# Mutating a nanobody against a MalT-like TPR protein

The target is a MalT-like TPR region domain-containing protein from Pseudomonadaceae.

Target sequence: MPDTREKTRPLALARQQIARLNPCHEDNYYLANGLLAWSGAVEDSNRILQAALECRFWDEVPLFLHAINLVIFQHDRLGAAHRLEAAARRVQDNASALHKMAIVLRSESIGDTRLALDYLIGQRDSAREAGLRNMLEKRITRLHGLQTLRDAQSRYESRHGPLQRLQQLVEHGLLERLPHDPLHLGYQLSDDRIVLNTLELPPMEQRP

Starting nanobody, numbered sequentially like the target: EVQLVESGGGLVQAGGSLRLSCVASGITSGLFAVAWYRQPPGNERDWVATIVGIETKYADSVKGRFTVSRDNAKNTLYLQMNSLEPEDTATYYCWDFLLQIWGQGTLVTVSS

Structure prediction before any mutation:
């Protein structure tokens, strides 16, 4: 697929002009985002989405698309969570799912594991929906498992030197078993630190 | 509650075709950033294909044979599998990157 701004530029300029003349246009912001964000003009796309969400005050989709751009192109999970929270306030049918997505992104934006746990526990304690509580319990359990592993790593390394494999924690009696990850992704040793396994998007092409 | 449900698996002869579906319930936008994974018997889950918005990527082992597509009106993701080979035998799962959930899987068996 051709990937130059020169091939998409006339359509992108037209979409930007339509957005200036009618920011409430029901189709333009969606189409413009497809052209602009995925061809390296994410900030131009986000400006169009911002105008659309202000004009179309009932419409959650511009907020959702903005959140996606923040995650994929701008690596701003916290900003994305804010957009999804706002999107959830505009709808009834999708509100629960948008809220759950926001919680995931916000928890992942917190680098300190203890603070991330505090956040998730607070969300669980206030949650009324069983599905949300179940999701939160799984994520809390997963992070408790990470803490358990890191505490055992510290004890292991004080006696035996650097940890080489997670199973050594069991082999040397620091744990009876490795913690179970309810998301079925597990844990790994990376750069001498135990971290969560994640499923990463394969390299998607980005334009500088 | 948001769920992903895969379907369309079954037994097929080598060289045949099959189309898998992944249906999201409980969210209209639940299939924006989604991947197909497969788990051969006795093995780990291997990445097959990803779609994010309109962009797609495929594992080298399936390029040219498999196509992922999405029908937004039906909130359904498809995996069209052509020229199937016995090594394509696996349980196929969809994964949503935003919700971080798996579907329950659908078994594909390709016989010689």
């Amino acid at each position: 697929m051709p990937d130059t701004r020169e091939k998409t530029r006339p359509l992108a300029l037209a979409r930007q002009q339509i957005a200036r003349l009618n920011p409430c246009h029901e189709d333009n912001y969606y189409l413009a985002n497809g052209l602009l964000a995925w061809s390296g003009a994410v900030e131009d796309s986000n400006r169009i989405l911002q105008a659309a969400l202000e004009c179309r005050f009932w419409d959650e989709v511009p907020l959702f698309l903005h959140a996606i751009n923040l995650v994929i192109f701008q690596h701003d999970r916290l900003g994305a969570a804010h957009r999804l929270e706002a999107a959830a306030r505009r709808v009834q049918d999708n509100a629960s799912a948008l809220h759950k997505m926001a919680i995931v992104l916000r928890s992942e934006s917190i680098g300190d594991t203890r603070l991330a746990l505090d956040y998730l526990i607070g969300q669980r304690d206030s949650a009324r929906e069983a599905g949300l509580r179940n999701m939160l319990e799984k994520r809390i359990t997963r992070l408790h498992g990470l803490q358990t592993l890191r505490d055992a790593q510290s004890r292991y390394e004080s006696r035996h030197g650097p940890l080489q494999r997670l199973q050594q924690l069991v082999e040397h009696g620091l744990l009876e078993r490795l913690p179970h990850d309810p998301l079925h992704l597990g844990y790994q040793l990376s750069d001498d630190r135990i971290v969560l396994n994640t499923l990463e998007l394969p390299p998607m092409e980005q334009r500088p | 509650e948001v769920q992903l449900v895969e379907s369309g698996g079954g037994l097929v002869q080598a060289g045949g075709s099959l189309r898998l579906s992944c249906v999201a319930s409980g969210i209209t936008s639940g299939l924006f950033a989604v991947a197909w994974y497969r788990q051969p018997p006795g093995n780990e889950r291997d990445w097959v294909a990803t779609i994010v918005g309109i962009e797609t990527k495929y594992a080298d082992s399936v390029k040219g044979r498999f196509t992922v597509s999405r029908d937004n009106a039906k909130n359904t993701l498809y995996l069209q599998m052509n020229s199937l080979e016995p090594e394509d035998t696996a349980t196929y799962y969809c994964w949503d990157f935003l919700l971080q959930i798996w579907g329950q899987g659908t078994l594909v068996t390709v016989s010689s």

All structures and outcomes here are computed, with each effect inferred by comparing predicted interfaces rather than measured.

## Design 1: p.Ser29Tyr/p.Glu55Met/p.Leu98Phe

In the nanobody, CDR1 Ser29 touches target Phe64, CDR2 Glu55 touches Trp38, and CDR3 Leu98 nestles against Phe64, Ile68 and Met101. What do three greasier side chains bring?

Prediction: Affinity is expected to stay about level. Tyr29 hydrogen-bonds to target Glu60 and Asn94, Met55 moves to Pro202, and Phe98 also reaches Ala67, Val71 and Leu84. Nanobody Gln100 loses target Val104, and gains and losses may cancel. The starting nanobody remains the current lead.

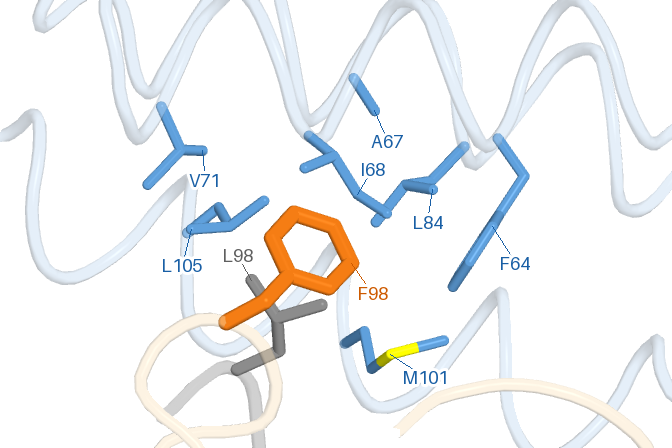
The p.Leu98Phe site, with the old side chain gray, the new one orange, and target residues including Phe64, Ile68 and Met101 blue. Here and below, any dashes link polar atoms that lie close in one sampled model; some don't hold up in repeat predictions, and the text doesn't count them.

## Design 2: p.Gly26Glu

Gly26 in CDR1 only grazes target Asp93, Asn94 and Ala97. How does an acid fare here?

Prediction: It ranks about the same. Glu26 lies near the like-charged target Glu129, while nanobody Leu99 gains contacts with target Lys100 and Arg139, perhaps offsetting some repulsion.

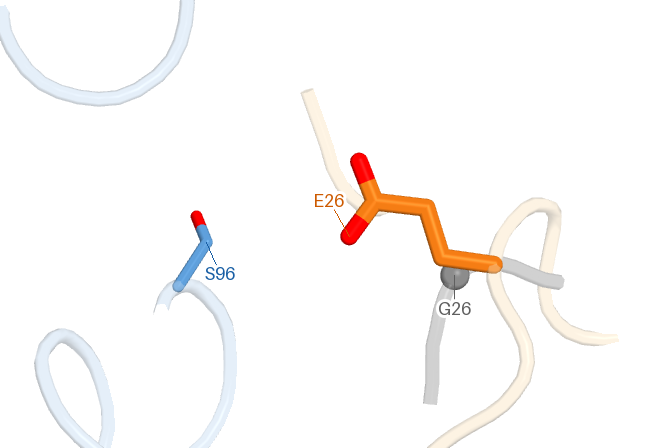
The p.Gly26Glu site beside target Ser96.

## Design 3: p.Leu98Met

Can flexible methionine stand in for CDR3 Leu98 against target Phe64, Ile68 and Met101?

Prediction: Predicted affinity barely moves. Met98 keeps all three partners, as might be expected of a similarly sized hydrophobic side chain.

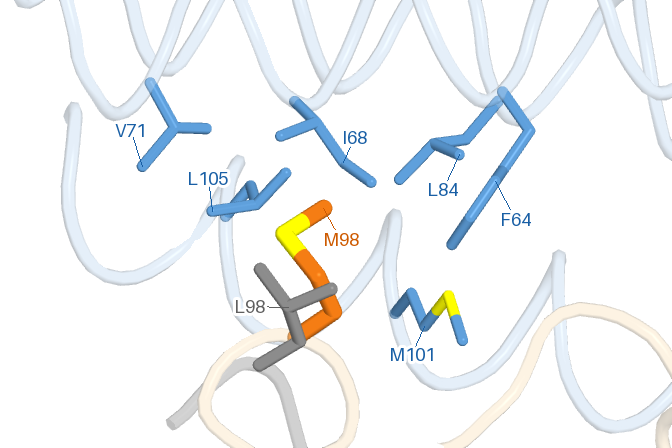
The p.Leu98Met site among target Phe64, Ile68, Met101 and their neighbors.

## Design 4: p.Thr28Asn

CDR1 Thr28 hydrogen-bonds to target Asn94 through both backbone and side chain. Does the choice of polar residue matter?

Prediction: The design ties with the current lead. Asn28 keeps only the backbone bond, suggesting that the side-chain bond contributes little.

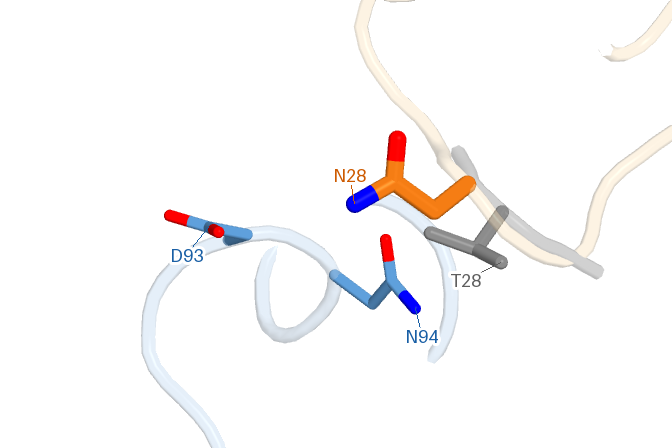
The p.Thr28Asn site with target Asp93 and Asn94.

## Design 5: p.Thr28Asn/p.Glu55Phe/p.Leu98Ile

Nanobody Thr28 bonds to target Asn94, Glu55 meets Trp38, and Leu98 contacts Phe64, Ile68 and Met101. What happens when all three are replaced?

Prediction: The combination underperforms in silico. Asn28 touches Asn94 without bonding, Phe55 stays on Trp38, and Ile98 loses Phe64. Nanobody Gln100 also lets go of target Val104 and Arg139. These losses may add up, but no single mutation can be blamed.

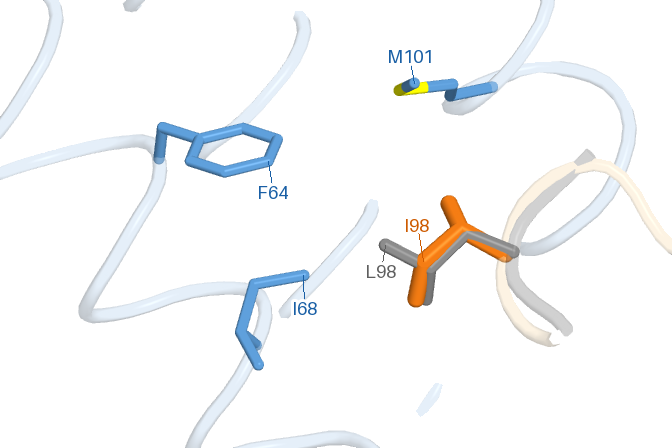
The p.Leu98Ile site with target Phe64, Ile68 and Met101.

## Design 6: p.Trp95His

Trp95 in CDR3 rests against two target loop residues, Leu185 and Leu199. Will a smaller, more polar ring serve?

Prediction: This mutation is expected to reduce affinity. His95 reaches only Leu199, and farther off, nanobody Thr28 loses its backbone bond to target Asn94. The broad indole probably covers the two leucines better than imidazole can.

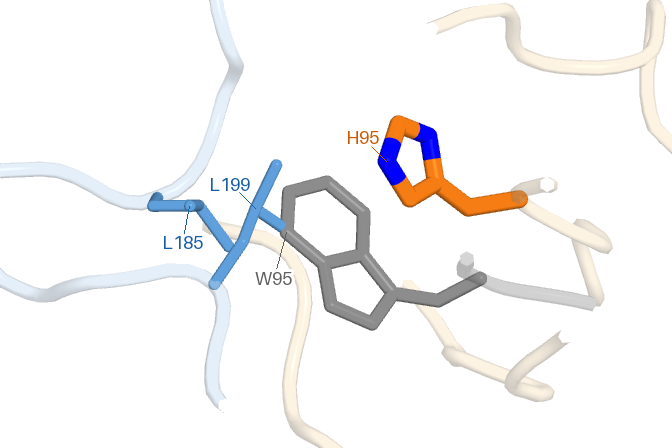
The p.Trp95His site with target Leu185 and Leu199.

## Design 7: p.Ile27Glu

CDR1 Ile27 leans on target Ala97 and Met101. What follows when a charge replaces it?

Prediction: The ranking is essentially unchanged. Glu27 gives up both contacts and approaches the acidic target Glu129, but hydrogen-bonds to Ser96, which may compensate.

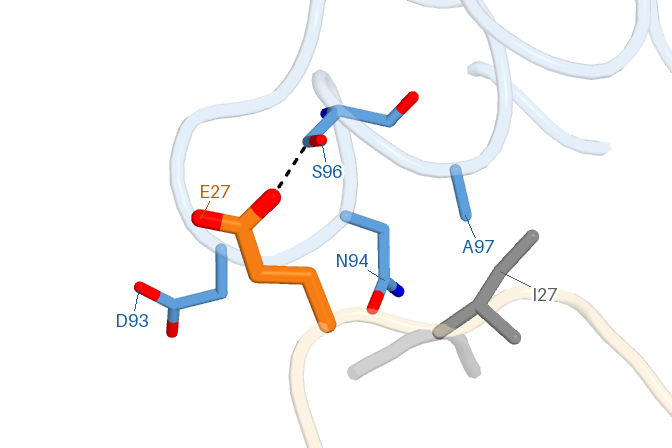
The p.Ile27Glu site near target Ser96 and Ala97, with the old binder laid onto the new pose.

## Design 8: p.Phe32Leu/p.Glu55Met/p.Leu98Gly

CDR1 Phe32 covers target Phe64, Leu65 and Ile68, Glu55 touches Trp38, and Leu98 meets Phe64, Ile68 and Met101. How does the interface respond when two hydrophobic side chains shrink and the acid goes?

Prediction: Predicted affinity holds roughly steady, though the pose shifts. Leu32 meets target Val61 and Phe64, Met55 meets Gly34 and Trp38, and Gly98 makes almost no contact. New nanobody framework contacts with target His184 and Leu185 may make up the difference.

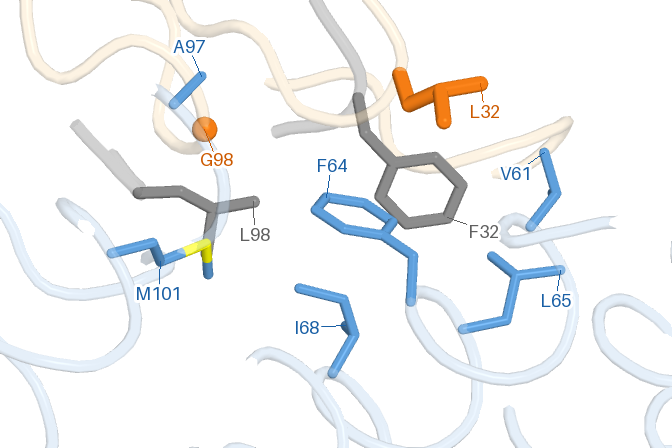
The p.Phe32Leu and p.Leu98Gly sites with target Val61, Phe64, Ile68 and Met101.

## Design 9: p.Phe97Trp

CDR3 Phe97 lies against target Leu199 and Leu201. What does a larger aromatic do?

Prediction: It performs about like the current lead in silico. The pose shifts, and Trp97 trades Leu199 for Phe64, Ile68 and Met101, while nanobody Thr28 loses its bonds to target Asn94. The extra bulk seems to relocate contacts without net benefit.

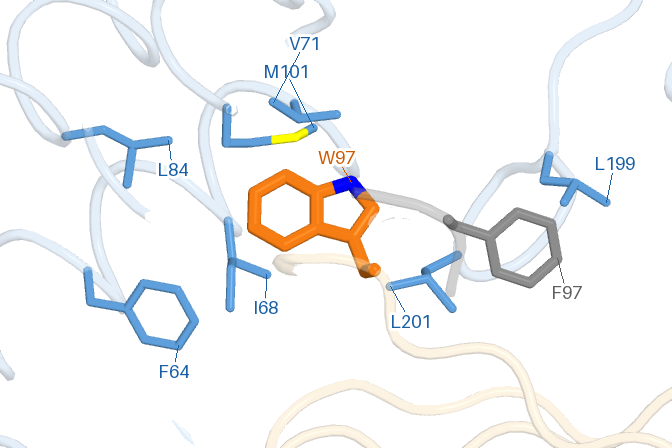
The p.Phe97Trp site with target Phe64, Ile68, Met101, Leu199 and Leu201.

## Design 10: p.Ser29Asn

Ser29 in CDR1 touches target Phe64. How does an amide compare with its hydroxyl?

Prediction: The design ranks better and becomes the current lead. Asn29 has no persistent target partner, so contacts do not explain the gain. An effect on loop shape is one possibility.

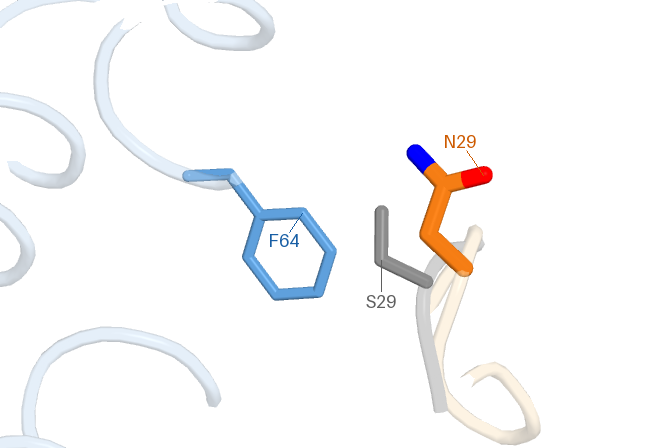
The p.Ser29Asn site beside target Phe64.

## Design 11: p.Phe32Leu

With Asn29 carried forward, nanobody Phe32 still spans target Phe64, Leu65 and Ile68. What does leucine do here by itself?

Prediction: Predicted affinity falls. Leu32 keeps only Phe64, and although nanobody Ile54 gains target Tyr30, Glu1 loses Gly131. Thinner coverage of the hydrophobic helix is a plausible cause. In design 8, the accompanying mutations and shifted pose may have masked that cost.

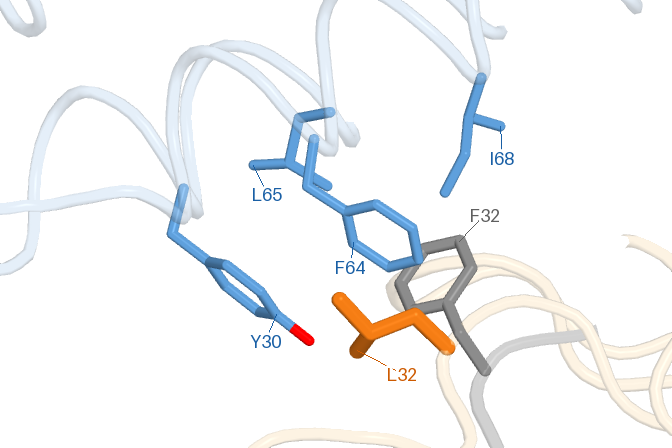
The p.Phe32Leu site with target Tyr30, Phe64, Leu65 and Ile68.

## Design 12: p.Asn29Val/p.Gly53Leu/p.Phe97Leu

Neither Asn29 in CDR1 nor Gly53 in CDR2 has a steady partner, while CDR3 Phe97 contacts target Leu199 and Leu201. What if all three become aliphatic?

Prediction: The trio outperforms the current lead in silico and takes its place. Val29 remains unengaged, Leu53 reaches target Leu65, and Leu97 moves to Ile72. Nanobody Ile54 and Lys57 gain target Tyr30 and Trp38, respectively, while Phe32 releases Leu65 and Ile68. Broader CDR2 packing may be responsible, but the credit belongs to the whole set.

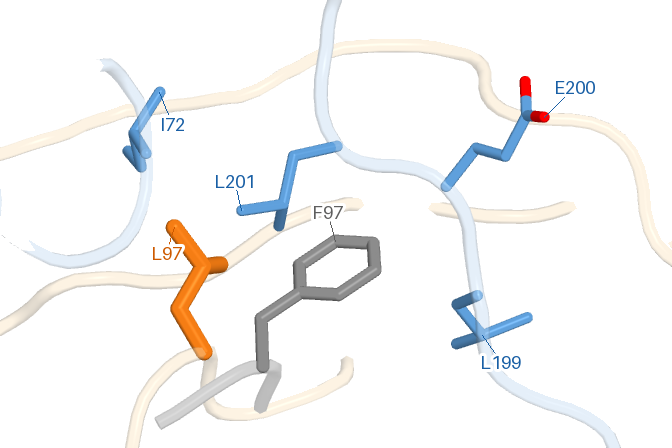
The p.Phe97Leu site with target Ile72, Leu199 and Leu201.

## Design 13: p.Ala33Val

In the current lead, CDR1 Ala33 touches target Ile68. How are two extra methyl groups received?

Prediction: The mutation ranks worse. Val33 still meets just Ile68, while nanobody Leu98 exchanges target Leu84 for Leu105. The branched side chain may crowd a snug spot and nudge CDR3.

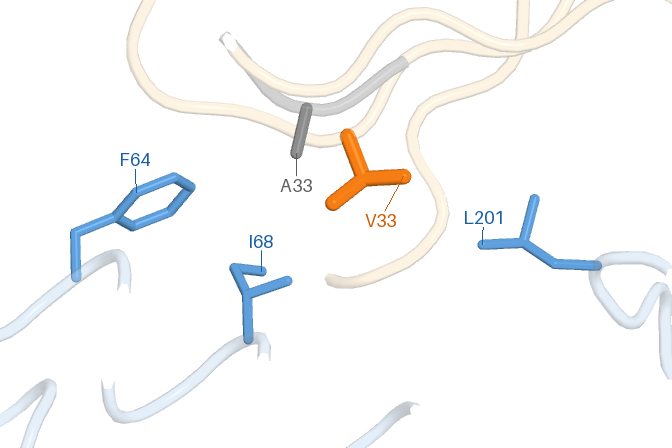
The p.Ala33Val site with target Phe64, Ile68 and Leu201.

## Design 14: p.Glu55Ala

CDR2 Glu55 now lies against target Gly34 and Trp38. What comes of trimming it to a methyl group?

Prediction: The mutation is expected to enhance affinity, and this design becomes the current lead. Ala55 keeps Trp38, nanobody Thr50 joins it there, and Lys57 hydrogen-bonds to that tryptophan's backbone. Nanobody Leu97 also gains target Leu201. A small, neutral residue probably lets CDR2 settle closer. Bulkier methionine and phenylalanine brought no gain, though both were tried only in combinations.

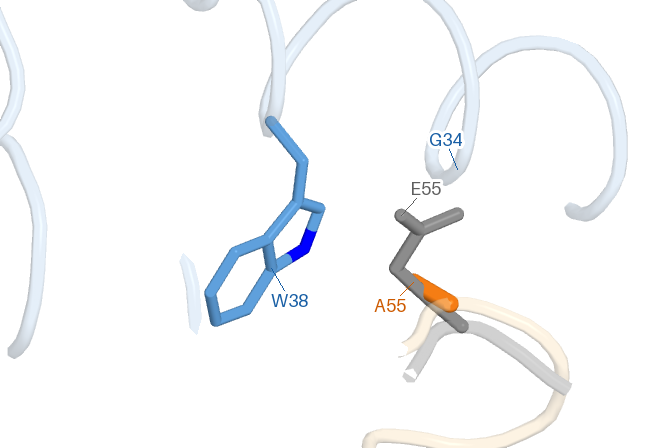
The p.Glu55Ala site with target Gly34 and Trp38.

## Design 15: p.Leu98Met

CDR3 Leu98 now contacts target Phe64, Ile68, Val71, Leu84 and Met101. How does methionine fare in this setting?

Prediction: No real change in affinity is expected, and Leu98 stays. Met98 drops Phe64 and Leu84, while nanobody Gln100 gains a hydrogen bond to target Arg139. Again, the position appears tolerant.

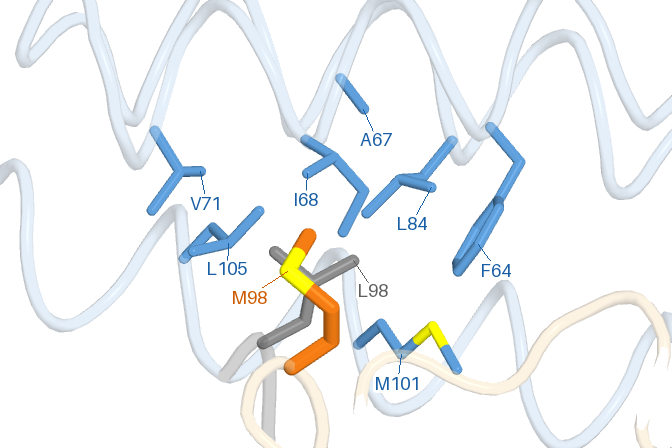
The p.Leu98Met site with target Phe64, Ile68, Val71, Leu84 and Met101.

## Design 16: p.Gly26Ser

CDR1 Gly26 only brushes target Ala97. What difference does a small polar side chain make?

Prediction: Predicted affinity falls sharply. Ser26 hydrogen-bonds to target Asn94, but nanobody Leu31 loses Glu60, Phe64 and Asn94. The new bond may pull CDR1 out of position. Glutamate was tolerated here in an earlier background, so a strict need for glycine does not follow.

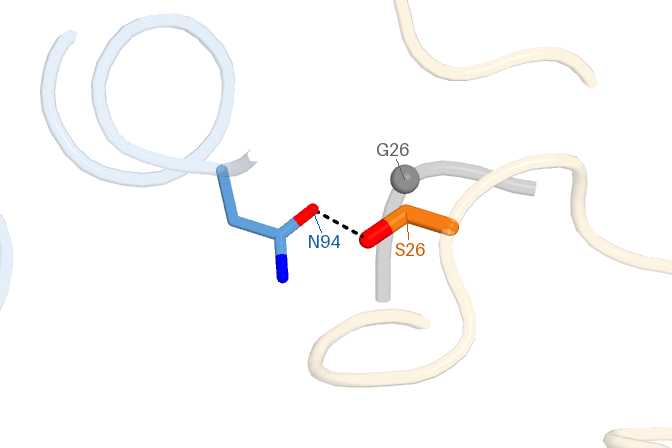
The p.Gly26Ser site beside target Asn94, with the old binder laid onto the new pose.

## What the predictions favor

Design 14 is the best overall, carrying p.Ser29Val/p.Gly53Leu/p.Glu55Ala/p.Phe97Leu relative to the start. It ranks far better than the starting nanobody, and its interface is predicted with confidence.

Final sequence: EVQLVESGGGLVQAGGSLRLSCVASGITVGLFAVAWYRQPPGNERDWVATIVLIATKYADSVKGRFTVSRDNAKNTLYLQMNSLEPEDTATYYCWDLLLQIWGQGTLVTVSS

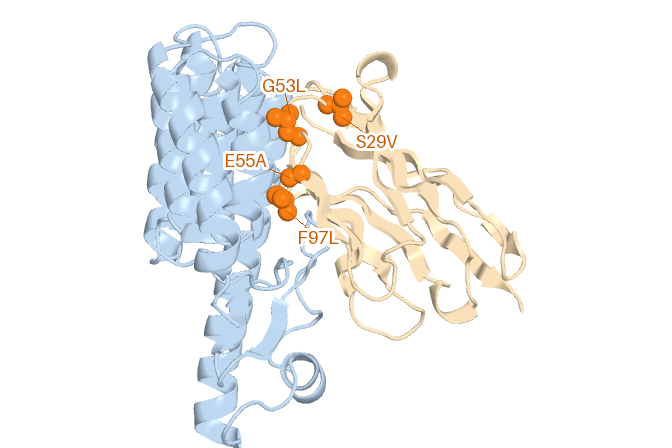
The whole final complex, with the target pale blue, the binder pale orange, and side chains that differ from the start as orange spheres.

The predictions favor hydrophobic coverage of three target patches. On the helical surface around Phe64, Ile68 and Met101, the nanobody places Leu31, a small Ala33 and Leu98, the last replaceable by methionine. Around target Tyr30, Trp38 and Leu65, it uses aliphatic Val52, Leu53 and Ile54, with a small, neutral residue at 55 and Lys57 bonding to the Trp38 backbone. Target loop residues Leu185, Leu199 and Leu201 suit the nanobody's broad Trp95, together with Leu97 and framework aromatics.

Polar contacts complete the modelled interface, including nanobody Thr28 with target Asn94 and nanobody Gln100 with target Glu108, but an added hydrogen bond or extra bulk does not guarantee a gain. In the backgrounds tested, the predictions argue against histidine at nanobody position 95, valine at 33, leucine alone at 32 and, most strongly, serine at 26.